Engineer: The target is the ribosome association toxin RatA from Desulfonema ishimotonii.

Target sequence: MRSMSMALTLLLLFHPALLFPQKSPRHRFSHTENTYTFSGTFRIRADPACLLTILYEFDHFRQFMSHVKDIRCTRKGTGWYEVRYRYSRIFYSAETTFRRTLDLKKWKVDYEMISIRQSGLITPDIISITGYYSLTPEADGFRVTFFQQGKLASRMLSGVFFYHAEKEAIGFLKKMRQYARTHCH

Starting binder sequence: GLEEAKAQLADFQDKSRRAKKSLRQLRRALANGEGDEDETRDNIERTEMFIAGIAKEIPRLKRLIAALQ

Here is the predicted structure of the unmutated complex.
Amino acid sequence: MRSMSMALTLLLLFHPALLFPQKSPRHRFSHTENTYTFSGTFRIRADPACLLTILYEFDHFRQFMSHVKDIRCTRKGTGWYEVRYRYSRIFYSAETTFRRTLDLKKWKVDYEMISIRQSGLITPDIISITGYYSLTPEADGFRVTFFQQGKLASRMLSGVFFYHAEKEAIGFLKKMRQYARTHCH
Amino acid sequence: GLEEAKAQLADFQDKSRRAKKSLRQLRRALANGEGDEDETRDNIERTEMFIAGIAKEIPRLKRLIAALQ
Repeated sequence: MRSMSMALTLLLLFHPALLFPQKSPRHRFSHTENTYTFSGTFRIRADPACLLTILYEFDHFRQFMSHVKDIRCTRKGTGWYEVRYRYSRIFYSAETTFRRTLDLKKWKVDYEMISIRQSGLITPDIISITGYYSLTPEADGFRVTFFQQGKLASRMLSGVFFYHAEKEAIGFLKKMRQYARTHCH
Repeated sequence: GLEEAKAQLADFQDKSRRAKKSLRQLRRALANGEGDEDETRDNIERTEMFIAGIAKEIPRLKRLIAALQ
């Protein structure tokens, strides 16, 4: 017979975030037949320079992109860089390149897909992906926002894509929050 | 047109058949403890959703084909 009390006690001893009430990240997902928009936020008390650094810098960004393979910085300049990685799941594989741009005045990191190569049984034919990360001051901390919108060439099977896109975006938001809490304390 | 709709239906029927075969293989692997359990469960969910999505599209395509004939 296993005791849920023992498992909970061990988690509380090794994970301080489980000892205190904490709010889950908030999110909104919407879509048309062939477009989607994700917006997710969380609040954190941390230095804004640290938060912006982890959202922008490749060496930090790659740490919470754990769902992809072969992530690398391929080109860079002042206030921008391009990142390339492979996304692979059953029936679908893609290699994408994104341009990431730091806007220090607005406390934003903008991003845009600049190329994609897709293959597999499912080919959602992604035309575009754009979005941003931003910091907004609030009362005694900051609100971190993750925003993404994308467009598919066709509405066929788009509902399957949107379901998985929503689930993966929620998971990503949680990973990013955990990384920020650990790194920017 | 009609020929495009017929081709799309055949494609979706093929995708459904192949996905159902994969689902059986994944469920067998999970039952036998083969491979990474979390990855296998994730792949099962993705495959189930894919099959369900195709199932919603097939009646729509059949109605379109009937209307175009």

Analyst: Every structure and outcome here comes from a computer prediction, not from a laboratory measurement.

Engineer: What does E45I+M49W do in the binder's second helix?

Analyst: It is predicted to impair binding. In the parent, E45 hydrogen-bonds to target Y163 and forms a salt bridge with target K167, while M49 rests against target Y163 and H164. The variant has no reliable bound pose. Isoleucine cannot make those polar contacts and tryptophan may be too bulky, but the two effects cannot be separated.

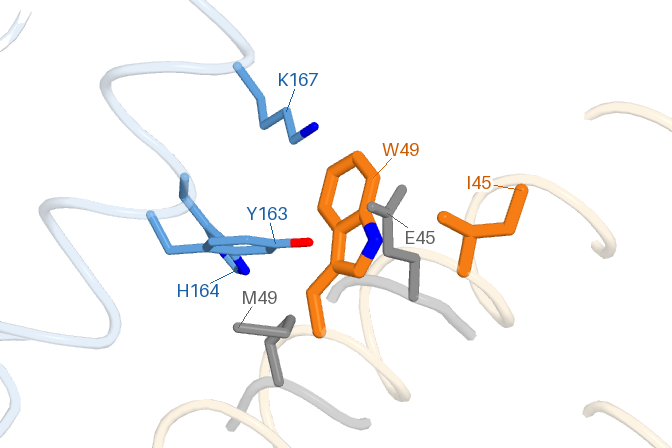
E45I+M49W beside target Y163, H164 and K167, with old side chains gray, new ones orange and target residues blue. Throughout, dashed lines are the polar contacts of just the one model drawn; the text counts only contacts that most of the models share.

Engineer: How about F50L+E57D, on the same helix?

Analyst: This variant is superior by the score and becomes the parent. Binder F50 lies against target F91, L121 and I122; the smaller leucine keeps F91 and I122. Binder E57 only grazes target M156 and L157, whereas aspartate packs against M156 and hydrogen-bonds to the L157 backbone. Binder R46 also gains a hydrogen bond to target H164. Either edit could be responsible.

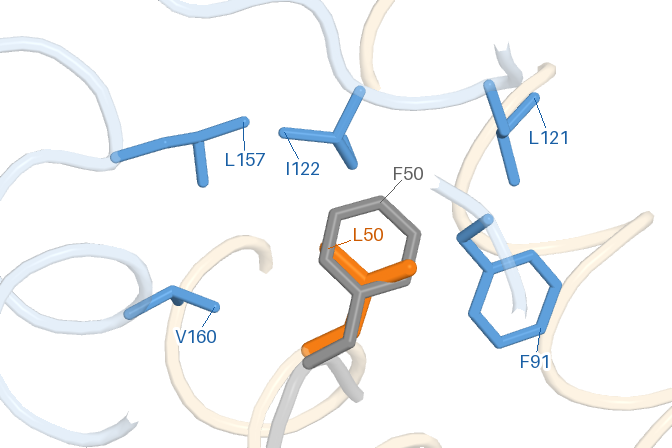
F50L among target F91, L121, I122, L157 and V160.

Engineer: And L50F, restoring phenylalanine while keeping D57?

Analyst: That is predicted to be deleterious. The ring touches target F91 and L121 but lacks leucine's contact with I122, and binder K15 loses its hydrogen bond to the target L121 backbone. I infer that leucine's branched shape fits this hydrophobic patch better, so L50 stays.

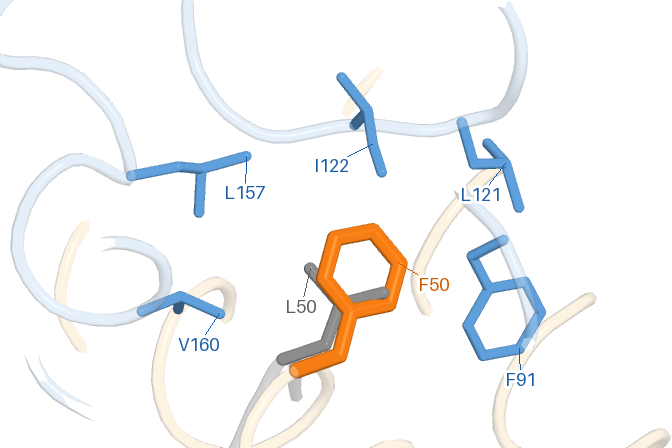
L50F with target F91, L121 and I122 nearby.

Engineer: What happens with L50H?

Analyst: It is predicted to impair binding severely. Leucine's packing against target F91 and I122 gives way to a complex that cannot be placed with confidence. Histidine's polar ring probably sits poorly among nonpolar side chains that offer it no hydrogen-bonding partner.

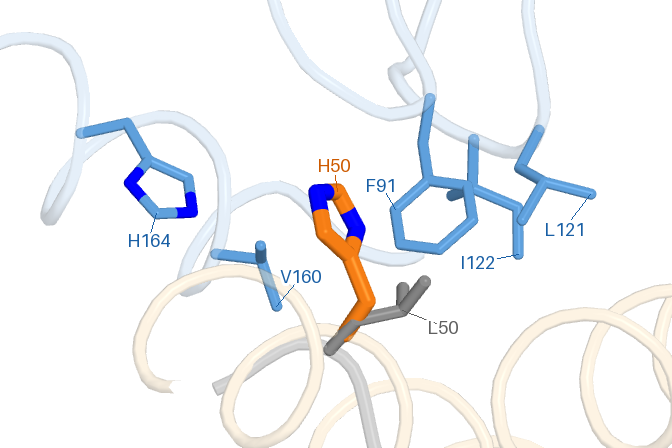
L50H near target F91, I122, V160 and H164.

Engineer: What about F12S+N43Q, one edit in each of the first two helices?

Analyst: The variant is far inferior by the score. In the parent, F12 covers target M156 and L157, and N43 touches target I90; afterward, no dependable pose emerges. Trading a large hydrophobic ring for serine looks like the more drastic change, though neither edit is tested alone.

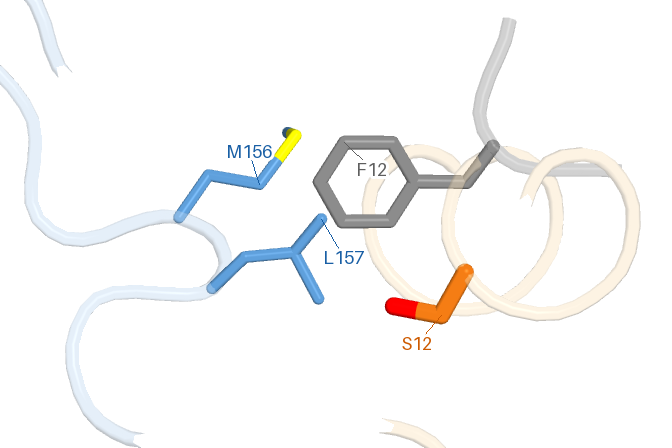
F12S beside target M156 and L157.

Engineer: How does L26T+M49D fare?

Analyst: The pair is predicted to be deleterious. Position 26, in the first helix, only brushes target I90 with either side chain. At 49, methionine's packing against target Y163 is exchanged for an aspartate hydrogen bond to target H164, while binder R46 loses its own bond to that histidine. The new bond may not repay those losses, although L26T could contribute too.

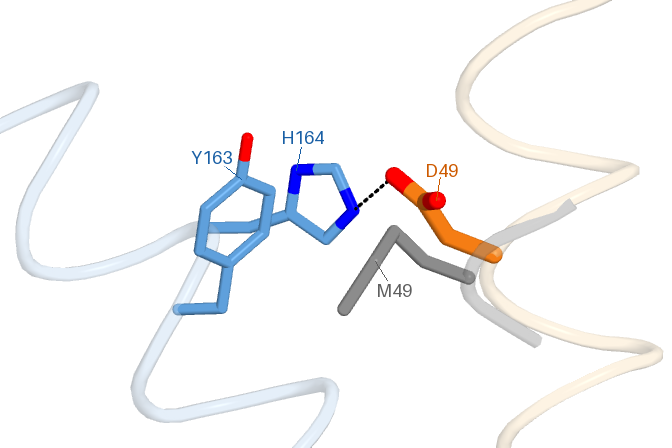
M49D next to target Y163 and H164.

Engineer: What does D57P do?

Analyst: It is inferior by the score. Proline still touches target M156, but aspartate's hydrogen bond to the target L157 backbone disappears, as does binder L61's contact with M156. Proline also lacks the backbone NH that a helix needs, so it may distort this stretch.

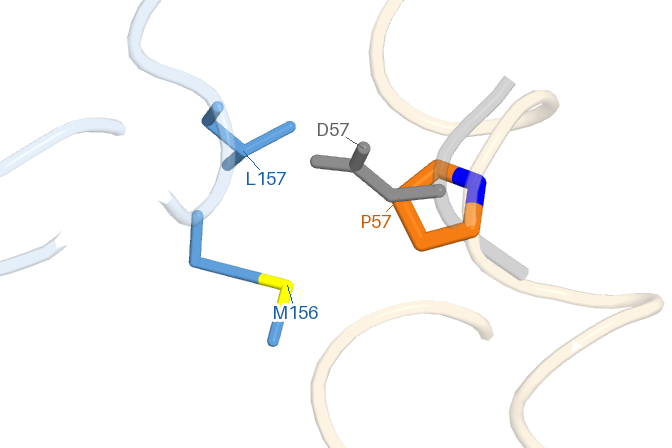
D57P alongside target M156 and L157.

Engineer: And Q8M+R46M?

Analyst: Together they are predicted to impair binding. Binder Q8, in the first helix, hardly reaches target M156, and methionine there finds no lasting partner. Binder R46 packs against target R89, I90 and H164, hydrogen-bonds to H164 and pairs with target E168, despite the positive R89 and K167 nearby. M46 keeps only the R89 and H164 packing. A new salt bridge from binder D42 to target R89 apparently does not compensate.

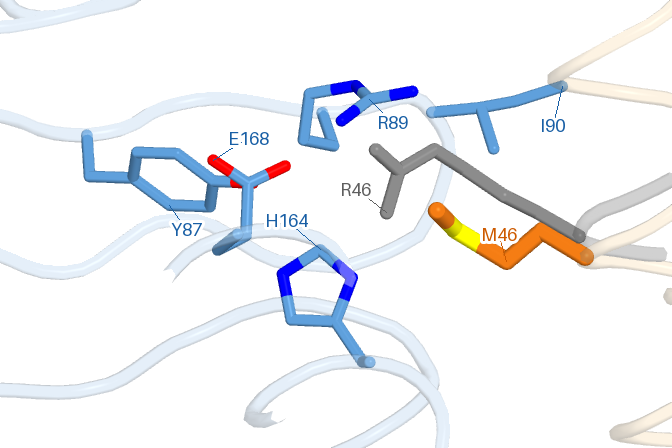
R46M among target R89, I90, H164 and E168.

Engineer: What about D57E, returning to glutamate?

Analyst: It is predicted to improve binding, and the variant becomes the parent. Glutamate keeps the M156 contact and the L157 backbone bond on the target, adds packing against L157 and forms a salt bridge with target R155, though binder L61 leaves M156. The longer reach probably helps. This parent differs from the start only by F50L, so leucine accounts for the earlier gain.

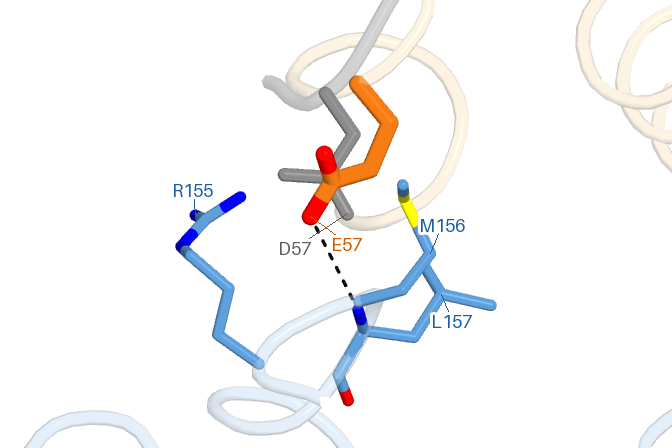
D57E near target R155, M156 and L157.

Engineer: What does R46M do by itself?

Analyst: Alone, it is predicted to be deleterious. Methionine preserves the packing against target R89, I90 and H164 and removes the like-charge pairing with R89, but forfeits the salt bridge to target E168. Binder E57 also loses its packing and hydrogen bond with target L157. Methionine seems to give up a useful interaction without adding a new contact.

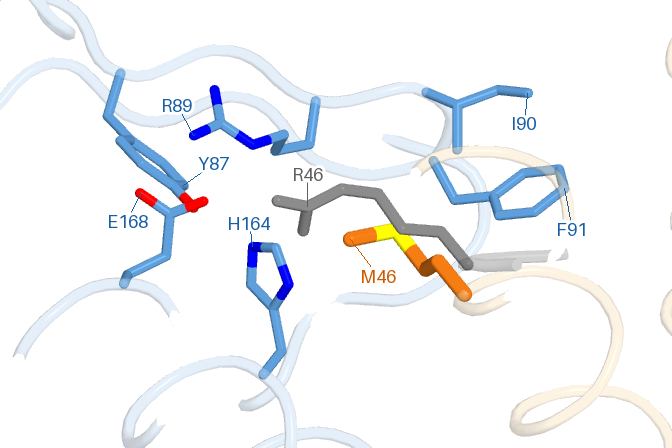
R46M with target R89, I90, H164 and E168 around it.

Engineer: How does L50V+E57L compare?

Analyst: By the score it is greatly inferior. The parent's L50 meets target F91 and I122, and its E57 engages target R155, M156 and L157, but the variant's binding pose is uncertain. Valine may be too short for the patch, and leucine at 57 cannot form a salt bridge or side-chain hydrogen bond. Either could explain the drop.

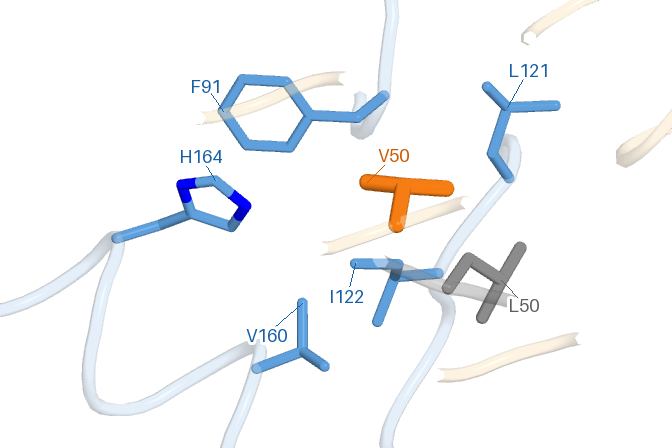
L50V near target F91, L121, I122 and V160.

Engineer: And E57S?

Analyst: Serine is predicted to impair binding. It barely reaches target L157, giving up glutamate's salt bridge with R155, backbone hydrogen bond and packing. Binder I54 gains contact with target L157, and binder R60 no longer sits close to the like-charged R155, but that seems insufficient. Serine is probably too short to span the gap.

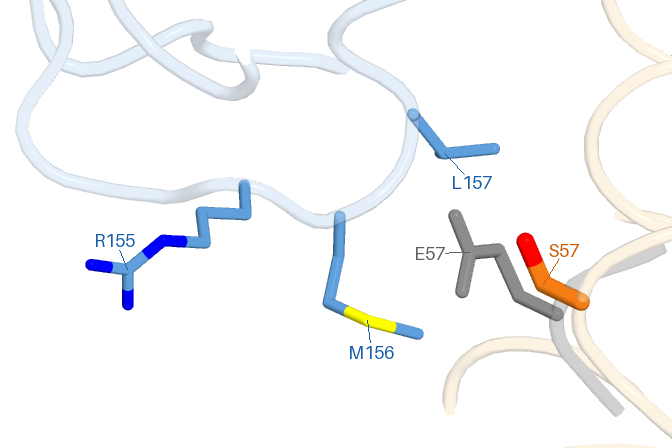
E57S facing target R155, M156 and L157.

Engineer: What does the charge reversal E45K do?

Analyst: The prediction is that it is deleterious. Lysine leans against target Y163 but loses glutamate's hydrogen bond to it and the salt bridge to target K167. Binder E57 also lets go of target L157. An acid plausibly suits this position because the target presents a positive charge there.

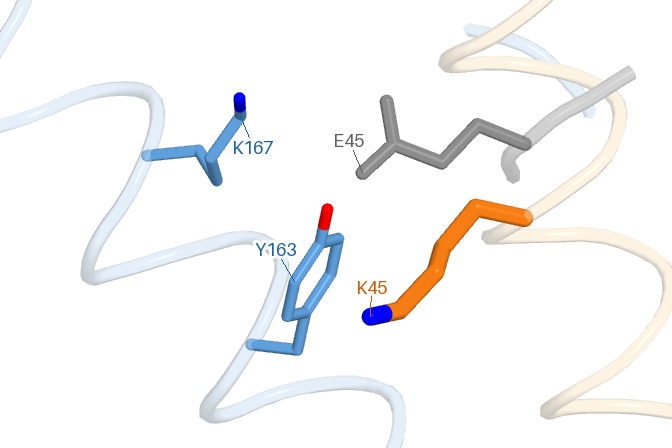
E45K beside target Y163 and K167.

Engineer: What about A19L+R46W?

Analyst: This pair is predicted to be beneficial and is carried forward. In the first helix, A19 scarcely touches target F91, whereas leucine reaches F91, L121 and I122. Tryptophan at 46 gives up target I90 and the E168 salt bridge, keeps R89 and H164, and adds V160. Binder D42 pairs with target R89, M49 gains target V160 and I54 gains target L157, although E45 loses its bond to target Y163 and E57 its packing on L157. Broader hydrophobic coverage probably outweighs the losses, but neither edit can take sole credit.

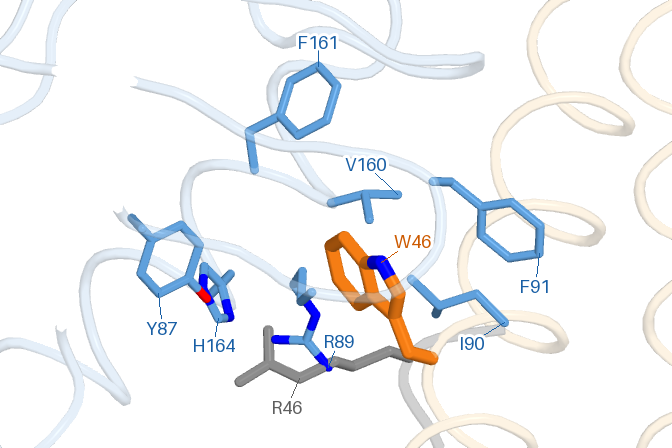
R46W among target R89, F91, V160, F161 and H164.

Engineer: How does L19Q+R60M turn out?

Analyst: It is predicted to impair binding greatly. Glutamine only skims target F91, abandoning leucine's packing on F91, L121 and I122. In the second helix, M60 removes the like-charge pairing with target R155 but also the packing against it. Binder R18, S22 and W46 lose contact with target L121, F91 and V160, respectively, despite gains at binder E45, M49 and E57. I suspect the polar residue in the hydrophobic patch, though R60M may share the cost.

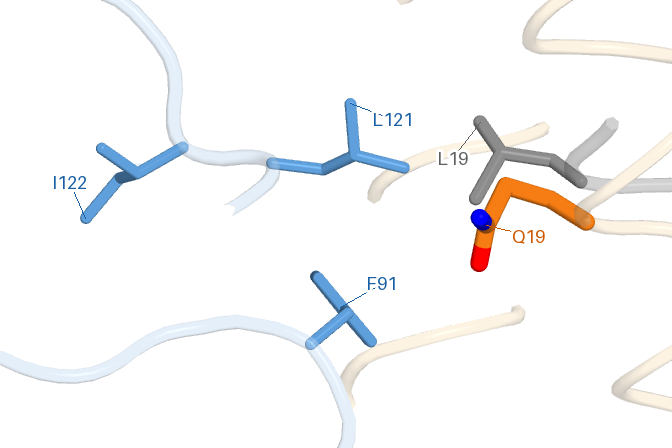
L19Q facing target F91, L121 and I122.

Engineer: And I54V, in the second helix?

Analyst: It is predicted to be neutral, so the parent keeps isoleucine. I54 packs against target L157, while the shorter valine only grazes L157 and I122. Binder E57 picks up packing with L157, which may offset the loss.

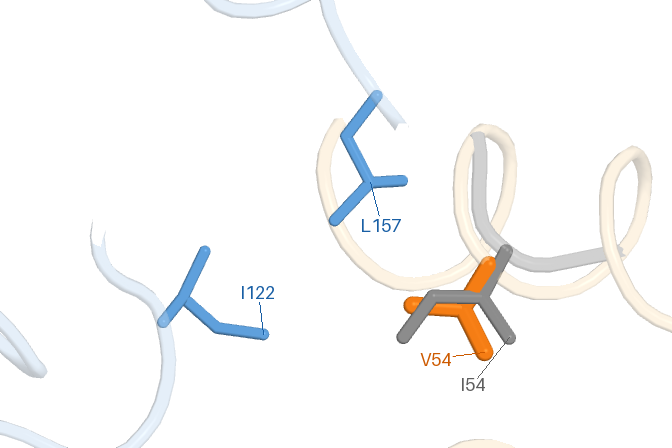
I54V near target I122 and L157.

Engineer: What does S22I do in the first helix?

Analyst: The variant is superior by the score and becomes the parent. Serine touches target F91, whereas isoleucine packs against target I90, plausibly a good match between nonpolar side chains. Binder E45 regains its hydrogen bond to target Y163 and touches H164. Against that, binder L19 and T47 leave target F91, F12 leaves target L157, and D42 approaches the like-charged target E168. With such mixed changes, the contacts only partly explain the gain.

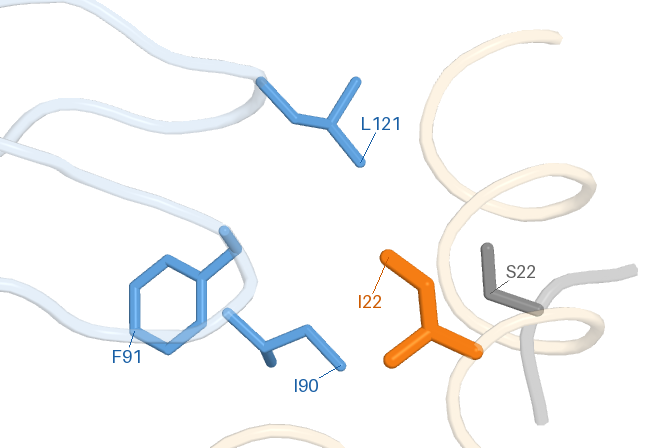
S22I beside target I90, F91 and L121.

Engineer: What about L50Y+E57D?

Analyst: The combination is predicted to be strongly deleterious. In this parent, L50 contacts target F91, I122, V160 and F161. Tyrosine loses F161 but adds L157 and H164. Aspartate at 57 keeps glutamate's contact with target M156 and adds a bond to the L157 backbone. Binder F12, L19 and L61 gain contacts, while I22 leaves target I90 and E45 leaves target H164. The contacts alone do not explain so large a drop. Tyrosine may crowd the site, but aspartate also trails glutamate in the earlier comparison.

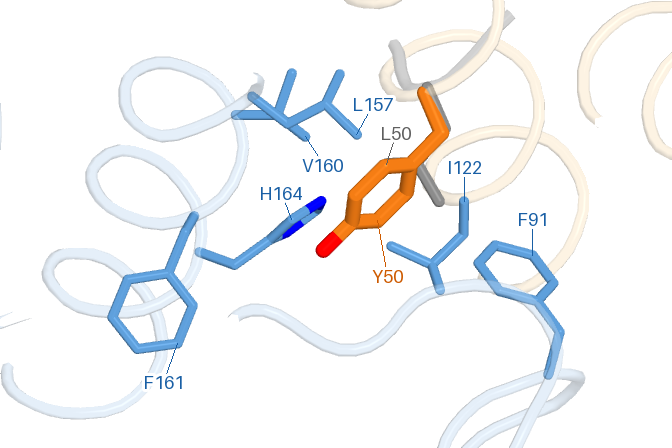
L50Y among target F91, I122, L157, V160, F161 and H164.

Engineer: Which design is best overall?

Analyst: The one carrying A19L+S22I+R46W+F50L. It is far superior to the start by the score, and its interface is predicted with confidence.

Final binder sequence: GLEEAKAQLADFQDKSRRLKKILRQLRRALANGEGDEDETRDNIEWTEMLIAGIAKEIPRLKRLIAALQ

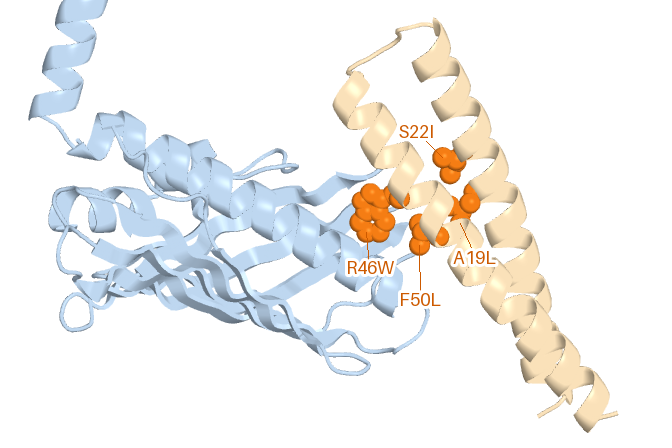
The final complex, with the target pale blue, the binder pale orange and the side chains that differ from the start as orange spheres.

Engineer: What does this target want from a binder?

Analyst: The predictions favor well-fitted hydrophobic side chains at the center. Binder position 50, facing target F91, I122, V160 and F161, does best with leucine. Isoleucine at 22 covers target I90. Leucine at 19 and tryptophan at 46 are favored as a pair, the first meeting target L121 and I122, the second target R89, F91, V160, F161 and H164. Binder F12, against target M156, and M49, against target V160, Y163 and H164, look worth keeping, though they are changed only alongside other edits. Position 54 accepts isoleucine or valine.

Around that center, the predictions favor acids. Binder E45 pairs with target Y163 and K167, and D42 with target R89 and K167. Glutamate is also preferred at 57, although its only clear contact in the final design is with target M156.

They disfavor phenylalanine or histidine at 50, lysine at 45, methionine at 46, and aspartate, serine or proline at 57. On the weaker evidence of paired edits, they also argue against valine or tyrosine at 50 and polar replacements at 12, 19 and 49.